# Reshaping a minibinder for a bacterial anti-sigma factor

The target is a bacterial anti-sigma regulatory factor (Ser/Thr protein kinase).

Target sequence: MIRPAGDGAEYVVTCMAELPGLVAFVQRSCASVGASEETTSDVRLATEEVFTNILQHGYTEQTGPVTVQIEATPMQITVILTDDAPVFDPSDVDAPDLASDGEHRALGGLGWHLVHRVMDQVTHERGAQNGNVFTLVKRLSAGPPGSGDR

Starting minibinder: RREEFYRALSPEEREEIDRLFRENPREFLRDMVEVRLRKYRKYFPGFAGDRAVVFLEGVLWIAEQ

Predicted complex (target, then binder):
Amino acid sequence: MIRPAGDGAEYVVTCMAELPGLVAFVQRSCASVGASEETTSDVRLATEEVFTNILQHGYTEQTGPVTVQIEATPMQITVILTDDAPVFDPSDVDAPDLASDGEHRALGGLGWHLVHRVMDQVTHERGAQNGNVFTLVKRLSAGPPGSGDR
Amino acid sequence: RREEFYRALSPEEREEIDRLFRENPREFLRDMVEVRLRKYRKYFPGFAGDRAVVFLEGVLWIAEQ
């Protein structure tokens, strides 16, 4: 009988310079349950997008603690990002002014929409005292649907 | 071609690129951006991905200098 890893793992990141370490943490967690390279890249991308949005739109100095918890099983991967930043609406970040007359461009403006396209569930909640809680869920299927069968 | 994407960025966007390269290895940023470009083009063909594409192409322009 193979015992699963413990309850989950967590990693704290505070700034963009720590992004490579966060990415390695995500990759290790996905590898531990045999996630495909496509699934791993989806989870990695979604985690990166949410983290950078927290730094850019949550924390006013673009630096602050973000706790990333990953629960990986052969059935699914859940990533929870928790911060201490002022609450923000992620849909406001991802809905840039697309009018052609605007001189302003939203930095990273389509990231939240991309997160929703690559993950199976995406939620955002206000934290108990302050801060944001993002939950990202990716289901692990037995390979791509329909591959090799038909 | 890629240079034109970089030139279309605002001064604030170009400073953000400079900050990214100060804080991260060049090879990591290239890998990160290439993954992002593939996913954006796959899921947001056409207009919806153009704004993110412009920024990401700007990062690649600098990575190649």

All structures and binding outcomes here are computed, not measured in the lab.

## The patch around target Pro20

The first mutant makes two changes to the binder, Leu20Glu and Phe28Tyr. Leu20 only grazes target Met16, while Phe28 rests on target Leu19, Pro20 and Val23. Once both are adopted, the binder is predicted to bind more loosely than the parent, meaning the best design so far, which therefore stays. No reliable pose emerges, but added polarity may suit this greasy patch poorly.

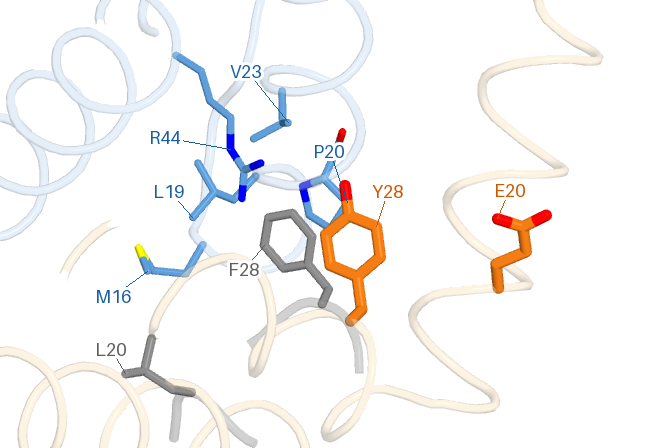
Phe28Tyr and Leu20Glu, with old side chains gray, new ones orange, and target Met16, Leu19, Pro20 and Val23 blue. Each close-up shows one of several predicted models, with close polar atoms joined by dashes; the discussion ignores those that don't recur across predictions.

## The middle of the binder's third helix

Glu16Leu and Tyr40Ile come next. Glu16 brushes target Gln56 and Leu107, and Tyr40 lies against target Leu110 and Leu114. Under these changes, predicted binding is about the same, and the parent is kept. Leu16 skims target Arg105, while Ile40 covers the same two leucines, suggesting that hydrophobic contact matters more here than the ring itself.

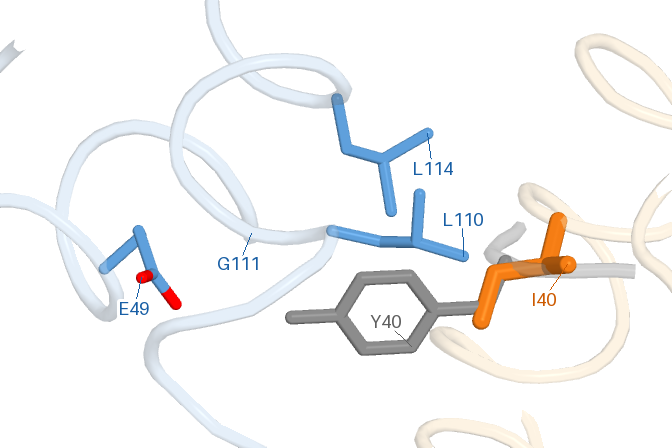
Tyr40Ile beside target Leu110, Gly111 and Leu114.

Arg36Phe and Arg51Phe replace two arginines. Arg36 leans on target Leu45 and forms salt bridges with target Glu48 and Glu49; Arg51, in the fourth helix, touches target Leu98. The predicted binding outlook is strongly negative. The mutant cannot be placed with confidence, perhaps because a nonpolar ring offers nothing to the two carboxylates.

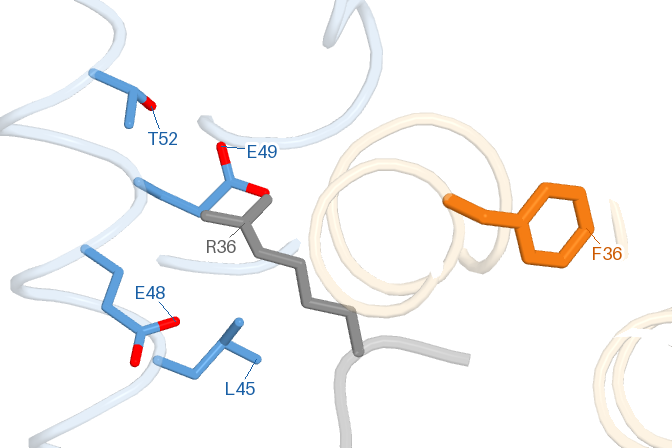
Arg36Phe overlaid on the parent's pose, near target Leu45, Glu48 and Glu49.

Arg36Gln tries a neutral, polar side chain against those glutamates, alongside Glu23Gln, where the second helix meets target Ala17. From what the model says, the pair likely diminishes binding greatly. There is no dependable pose, but glutamine is shorter than arginine and cannot form its salt bridges.

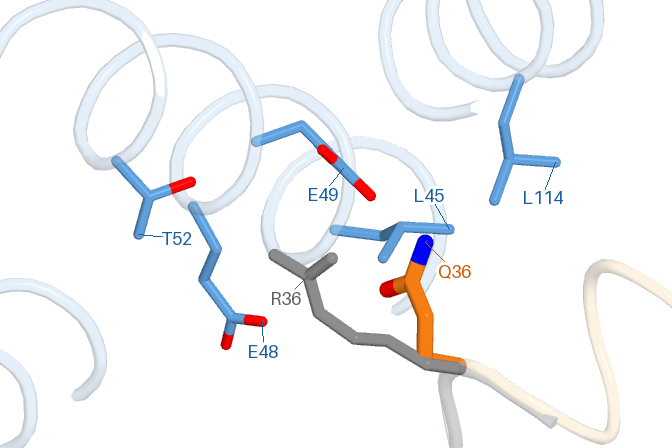
Arg36Gln overlaid on the parent's pose, near target Leu45, Glu48 and Glu49.

Val35Asn alters a residue with no consistent target contact. Once it is adopted, the binder is predicted to bind much more tightly, and this mutant becomes the parent. Asn35 hydrogen-bonds to the backbone of target Ser41, which valine's side chain cannot do. That bond plausibly outweighs the loss of the salt bridge between binder Asp31 and target Arg44.

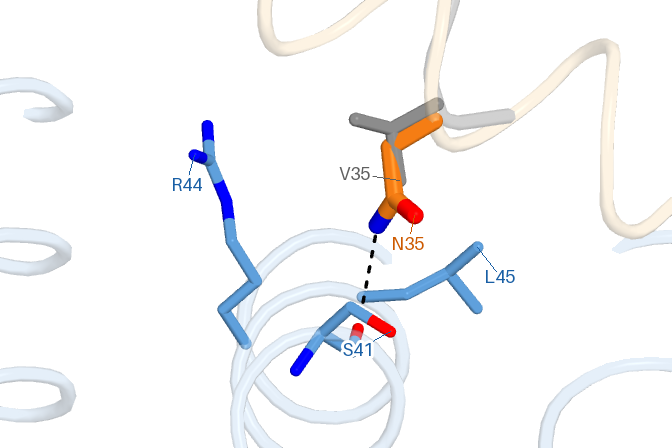
Val35Asn beside target Ser41, Arg44 and Leu45.

The next mutant combines Arg19Trp and Arg36Asn. Arg19 scarcely reaches target Gln62, whereas Arg36 bridges target Glu48 and Glu49. Under this pair, predicted binding is worse. Trp19 settles against target Met16 and hydrogen-bonds to Gln62, and nearby binder residues gain contacts too, but Asn36 keeps only target Leu45. The gains seem too small to repay the lost salt bridges.

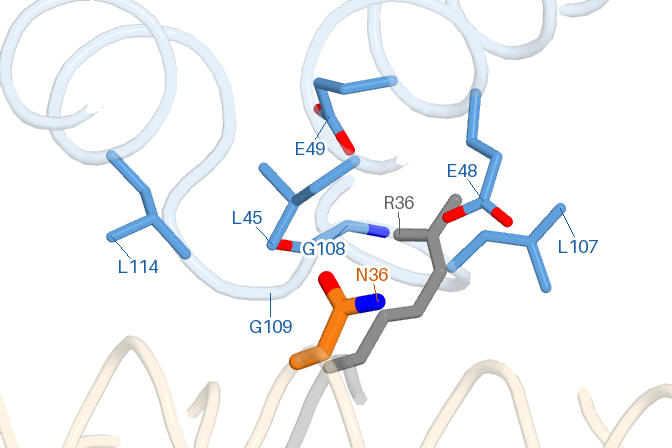
Arg36Asn beside target Leu45, Glu48 and Glu49.

## Target Leu45, Leu114 and their neighbours

Tyr40Lys and Tyr43Arg swap two rings for positive charges. Tyr40 covers target Leu110 and Leu114 and hydrogen-bonds to the Gly111 backbone; Tyr43 lies across target Leu114, Arg117 and Val118. The computed outlook for binding is very poor. No convincing pose forms, possibly because burying charges against leucines is costly and target Arg117 repels them.

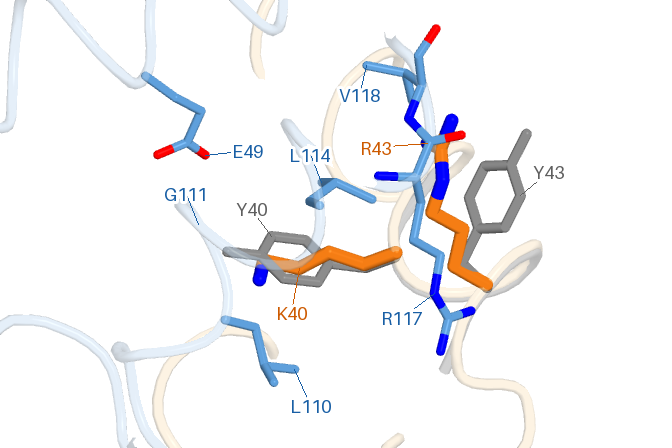
Tyr43Arg and Tyr40Lys overlaid on the parent's pose, near target Leu110, Leu114, Arg117 and Val118.

Asn35Val and Arg36Phe replace the partners of target Ser41 and of target Glu48 and Glu49. According to the model, they likely weaken binding severely, and the pose becomes uncertain. This mutant is simply the starting design plus Arg36Phe, so that phenylalanine appears sufficient to unsettle the original interface.

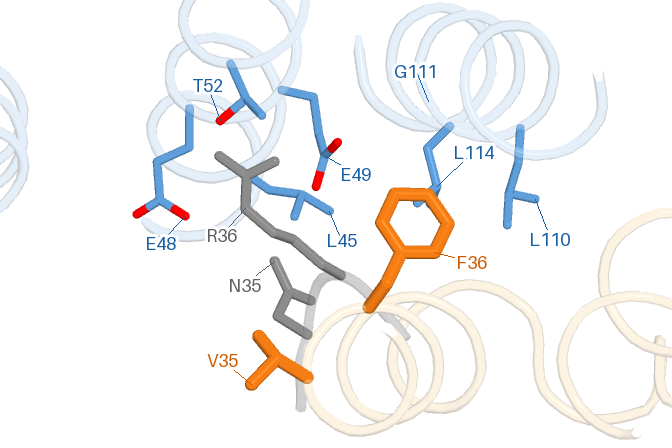
Arg36Phe and Asn35Val, with target Leu45, Glu48 and Glu49.

Tyr40Glu puts an acid where the ring meets target Leu110 and Leu114, while Asp50Gly trims a loop residue that grazes Leu110. With both in place, the binder is expected to bind far more loosely. It finds no reliable pose. As with lysine at position 40, a charge facing leucines is a likely culprit, though the glycine could also loosen the loop.

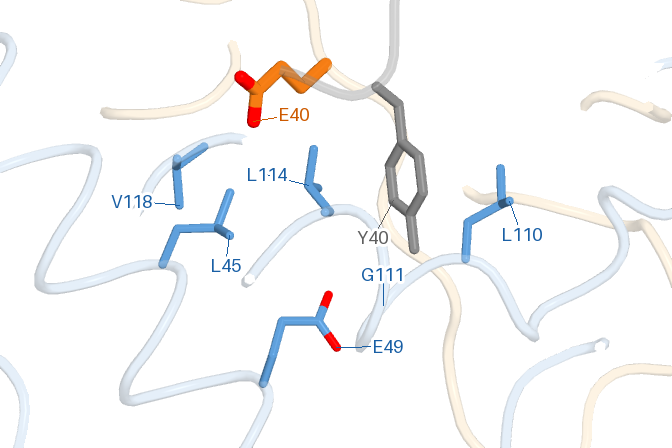
Tyr40Glu overlaid on the parent's pose, near target Glu49, Leu110 and Leu114.

Lys39Arg keeps the charge of a busy residue. Lys39 forms salt bridges with target Glu38 and Asp42, hydrogen-bonds to Ser41, and runs along Leu45 and Leu114. Under this single change, predicted binding is much worse. Arg39 retains both salt bridges, but neither it nor binder Asn35 now hydrogen-bonds to target Ser41. Despite new contacts elsewhere, the broader arginine tip seems to spoil a precise fit.

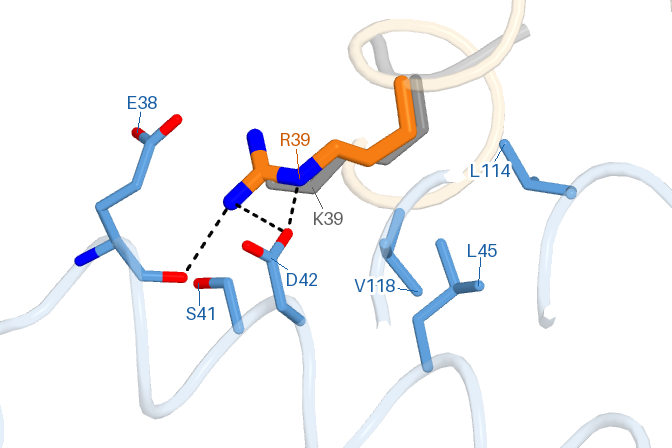
Lys39Arg among target Glu38, Ser41, Asp42 and Leu45.

Arg36Asn returns opposite target Glu48 and Glu49, now with Asp50Leu at the edge of target Leu110. The modelled binding outlook is sharply negative. Leu50 picks up target Leu98, but Asn36 hardly reaches target Leu45 or Glu48. Leaving both glutamates without a partner probably hurts, although the leucine may share the blame.

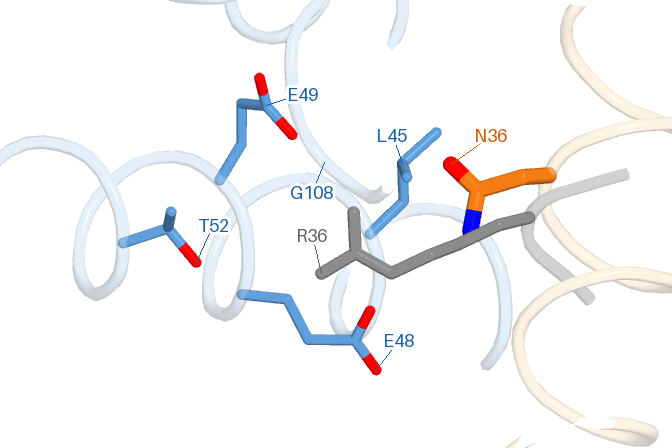
Arg36Asn with target Leu45, Glu48, Glu49 and Thr52.

Arg36Lys and Lys39Arg exchange the basic residues facing the target's two acidic pairs, Glu48 with Glu49 and Glu38 with Asp42. From what the model says, the exchange likely diminishes binding. Lys36 touches target Leu45 and Leu107 but bridges only Glu49, and Arg39 bridges only target Asp42. Net charge is unchanged, which points to side-chain geometry. The contacts do not explain why the loss is milder than with Lys39Arg alone.

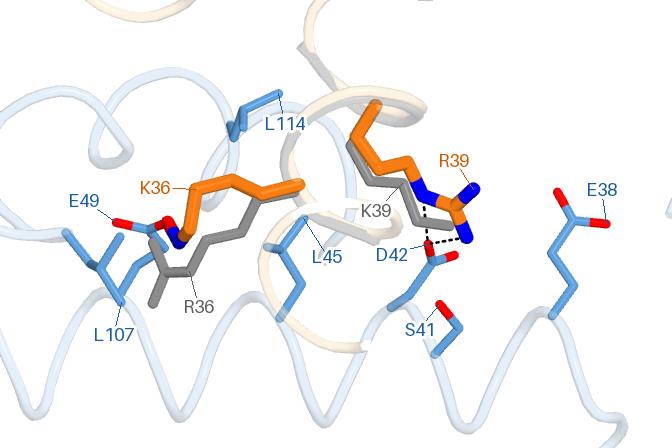
Lys39Arg and Arg36Lys near target Glu38, Asp42, Leu45 and Glu49.

Lys39Leu replaces the partner of target Glu38, Ser41 and Asp42, and Tyr43Thr shrinks the residue covering target Leu114, Arg117 and Val118. Once these are adopted, the binder's predicted hold is far looser, with no trustworthy pose. Leucine cannot pair with acids and threonine covers much less surface than tyrosine, so either could be responsible.

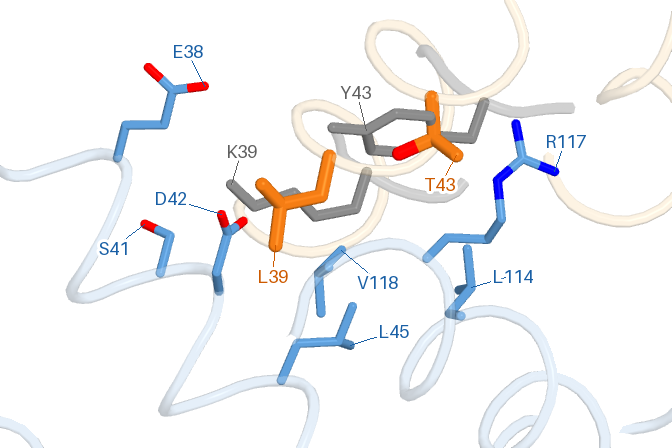
Lys39Leu and Tyr43Thr near target Glu38, Asp42, Leu114 and Arg117.

Asn35Ser shortens the side chain bonded to target Ser41, while Phe44Leu removes a loop ring resting on target Leu110, His113, Leu114 and Arg117. Under the pair, computed binding is much worse. The mutant's placement is unclear, but both smaller side chains may fall short of their partners.

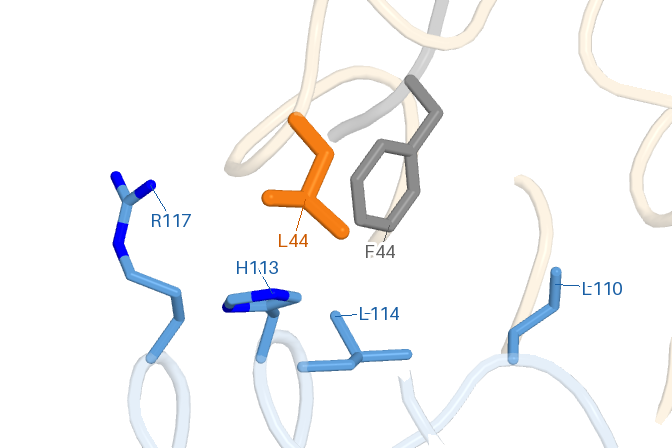
Phe44Leu beside target Leu110, His113, Leu114 and Arg117.

## The binder's second helix

Leu20Val and Glu23Val alter a light contact with target Met16 and a firmer one with target Ala17. The predicted outlook is strongly unfavorable. Val20 brushes target Leu107, and Val23 sits against both Met16 and Ala17, so the contacts offer little explanation. Valine's branching close to the backbone suits helices poorly, and two valines might strain this one.

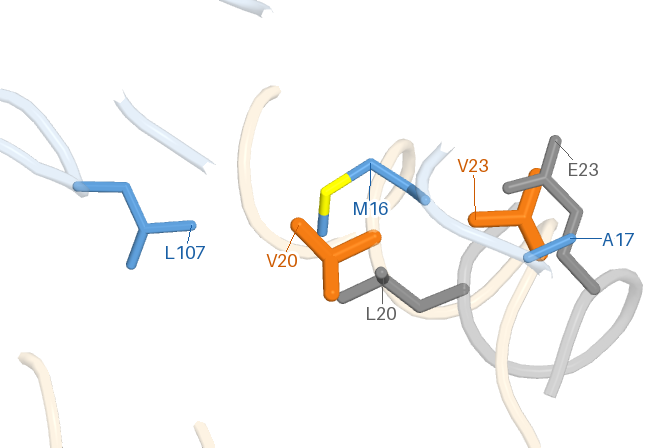
Glu23Val and Leu20Val near target Met16, Ala17 and Leu107.

## The third helix and the loop beyond it

Asp50His changes the loop residue grazing target Leu110, and Ala52Lys changes a fourth-helix residue with no lasting target contact. The model suggests that together they likely enhance binding, and both pass into the parent. His50 nestles against target Arg105 and Leu110 and hydrogen-bonds to the Leu107 backbone, while Lys52 forms a salt bridge with target Glu49. Binder Phe47 also settles onto target Leu107 and Leu110, and binder Asp31 regains target Arg44. The broader interface probably helps, though neither change can be credited alone.

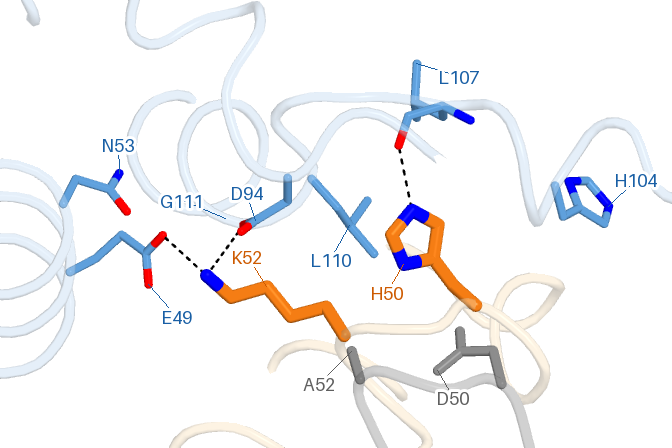
Asp50His and Ala52Lys near target Glu49, Asp94, Leu107 and Leu110.

Asp31Pro and Asn35Pro replace the third helix's links to target Arg44 and Ser41. With both adopted, the binder is predicted to bind much more loosely. Pro31 makes a backbone hydrogen bond to Arg44, but Pro35 only skims target Ser41 and Leu45. Binder Lys39 loses its bond to Ser41, and binder Asn24 and Arg38 lose polar contacts as well. Proline lacks the backbone NH that holds a helix together, so distortion is a likely cause.

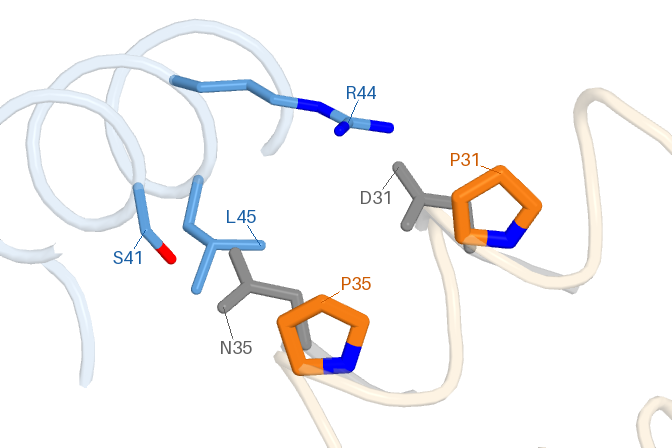
Asn35Pro and Asp31Pro beside target Ser41, Arg44 and Leu45.

Arg36His revisits the residue bridging target Glu48 and Glu49, together with Gly49Asn at a binder loop position with no steady partner. Under these changes, predicted binding is better, and the mutant becomes the parent. His36 stays against target Leu45 and hydrogen-bonds to Glu48, while Asn49 just reaches target Arg105. With binder Lys52 now serving target Glu49, position 36 may no longer need arginine, though the two changes are not tested separately.

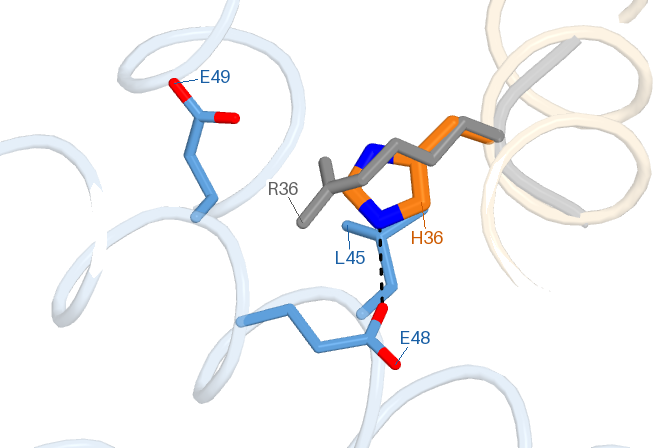
Arg36His beside target Leu45, Glu48 and Glu49.

Lys42Arg changes a residue in faint contact with target Glu38, and Phe44Trp enlarges the ring on target Leu110, His113, Leu114 and Arg117. From what the model says, the pair likely diminishes binding. Arg42 gains a salt bridge to Glu38 and Trp44 keeps the ring's partners. However, binder Tyr43 loses its backbone hydrogen bond to target Arg117 and its contact with Val118, and binder His50 no longer rests on target Leu107. The larger ring may nudge its neighbours out of place.

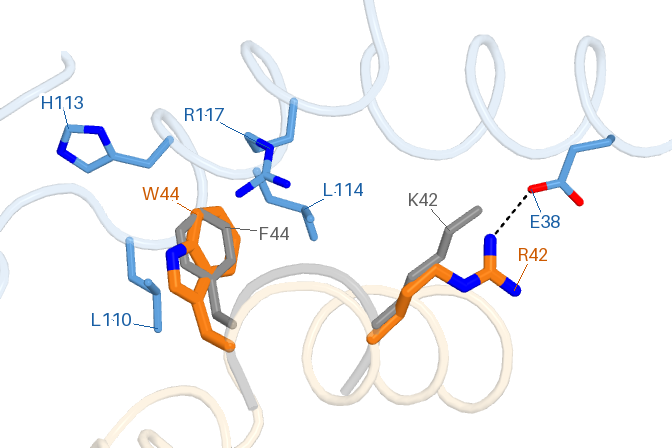
Phe44Trp and Lys42Arg near target Glu38, His113, Leu114 and Arg117.

## The whole interface

The best design carries Val35Asn, Arg36His, Gly49Asn, Asp50His and Ala52Lys, and is predicted to bind far better than the starting binder, in a confidently modelled pose.

Final sequence: RREEFYRALSPEEREEIDRLFRENPREFLRDMVENHLRKYRKYFPGFANHRKVVFLEGVLWIAEQ

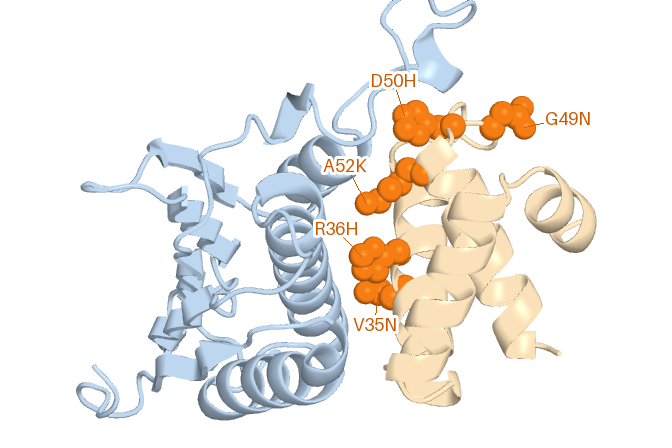
The final complex, with the target pale blue, the binder pale orange, and side chains that differ from the start as orange spheres.

The predictions favor a binder whose third helix places polar groups precisely. Position 35 wants asparagine for the backbone of target Ser41, and position 39 wants lysine for target Glu38, Ser41 and Asp42. Position 36 needs to lie on target Leu45 while bonding to Glu48, as arginine does, or as histidine does when binder Asn49, His50 and Lys52 are present.

They also favor hydrophobic cover, from binder Tyr40, Tyr43 and Phe44 over the target surface around Leu110 and Leu114, and from binder Phe28 around target Pro20. Binder Phe47 and His50 extend the interface to target Leu107, and binder Lys52 pairs with target Glu49 and Asp94.

The changes to avoid, on evidence mostly from paired changes, are charges at binder positions 40 and 43, resized side chains at 35 and 44, phenylalanine or amides at 36, prolines in the third helix and paired valines in the second. At position 39, even arginine is predicted to be a poor substitute for lysine.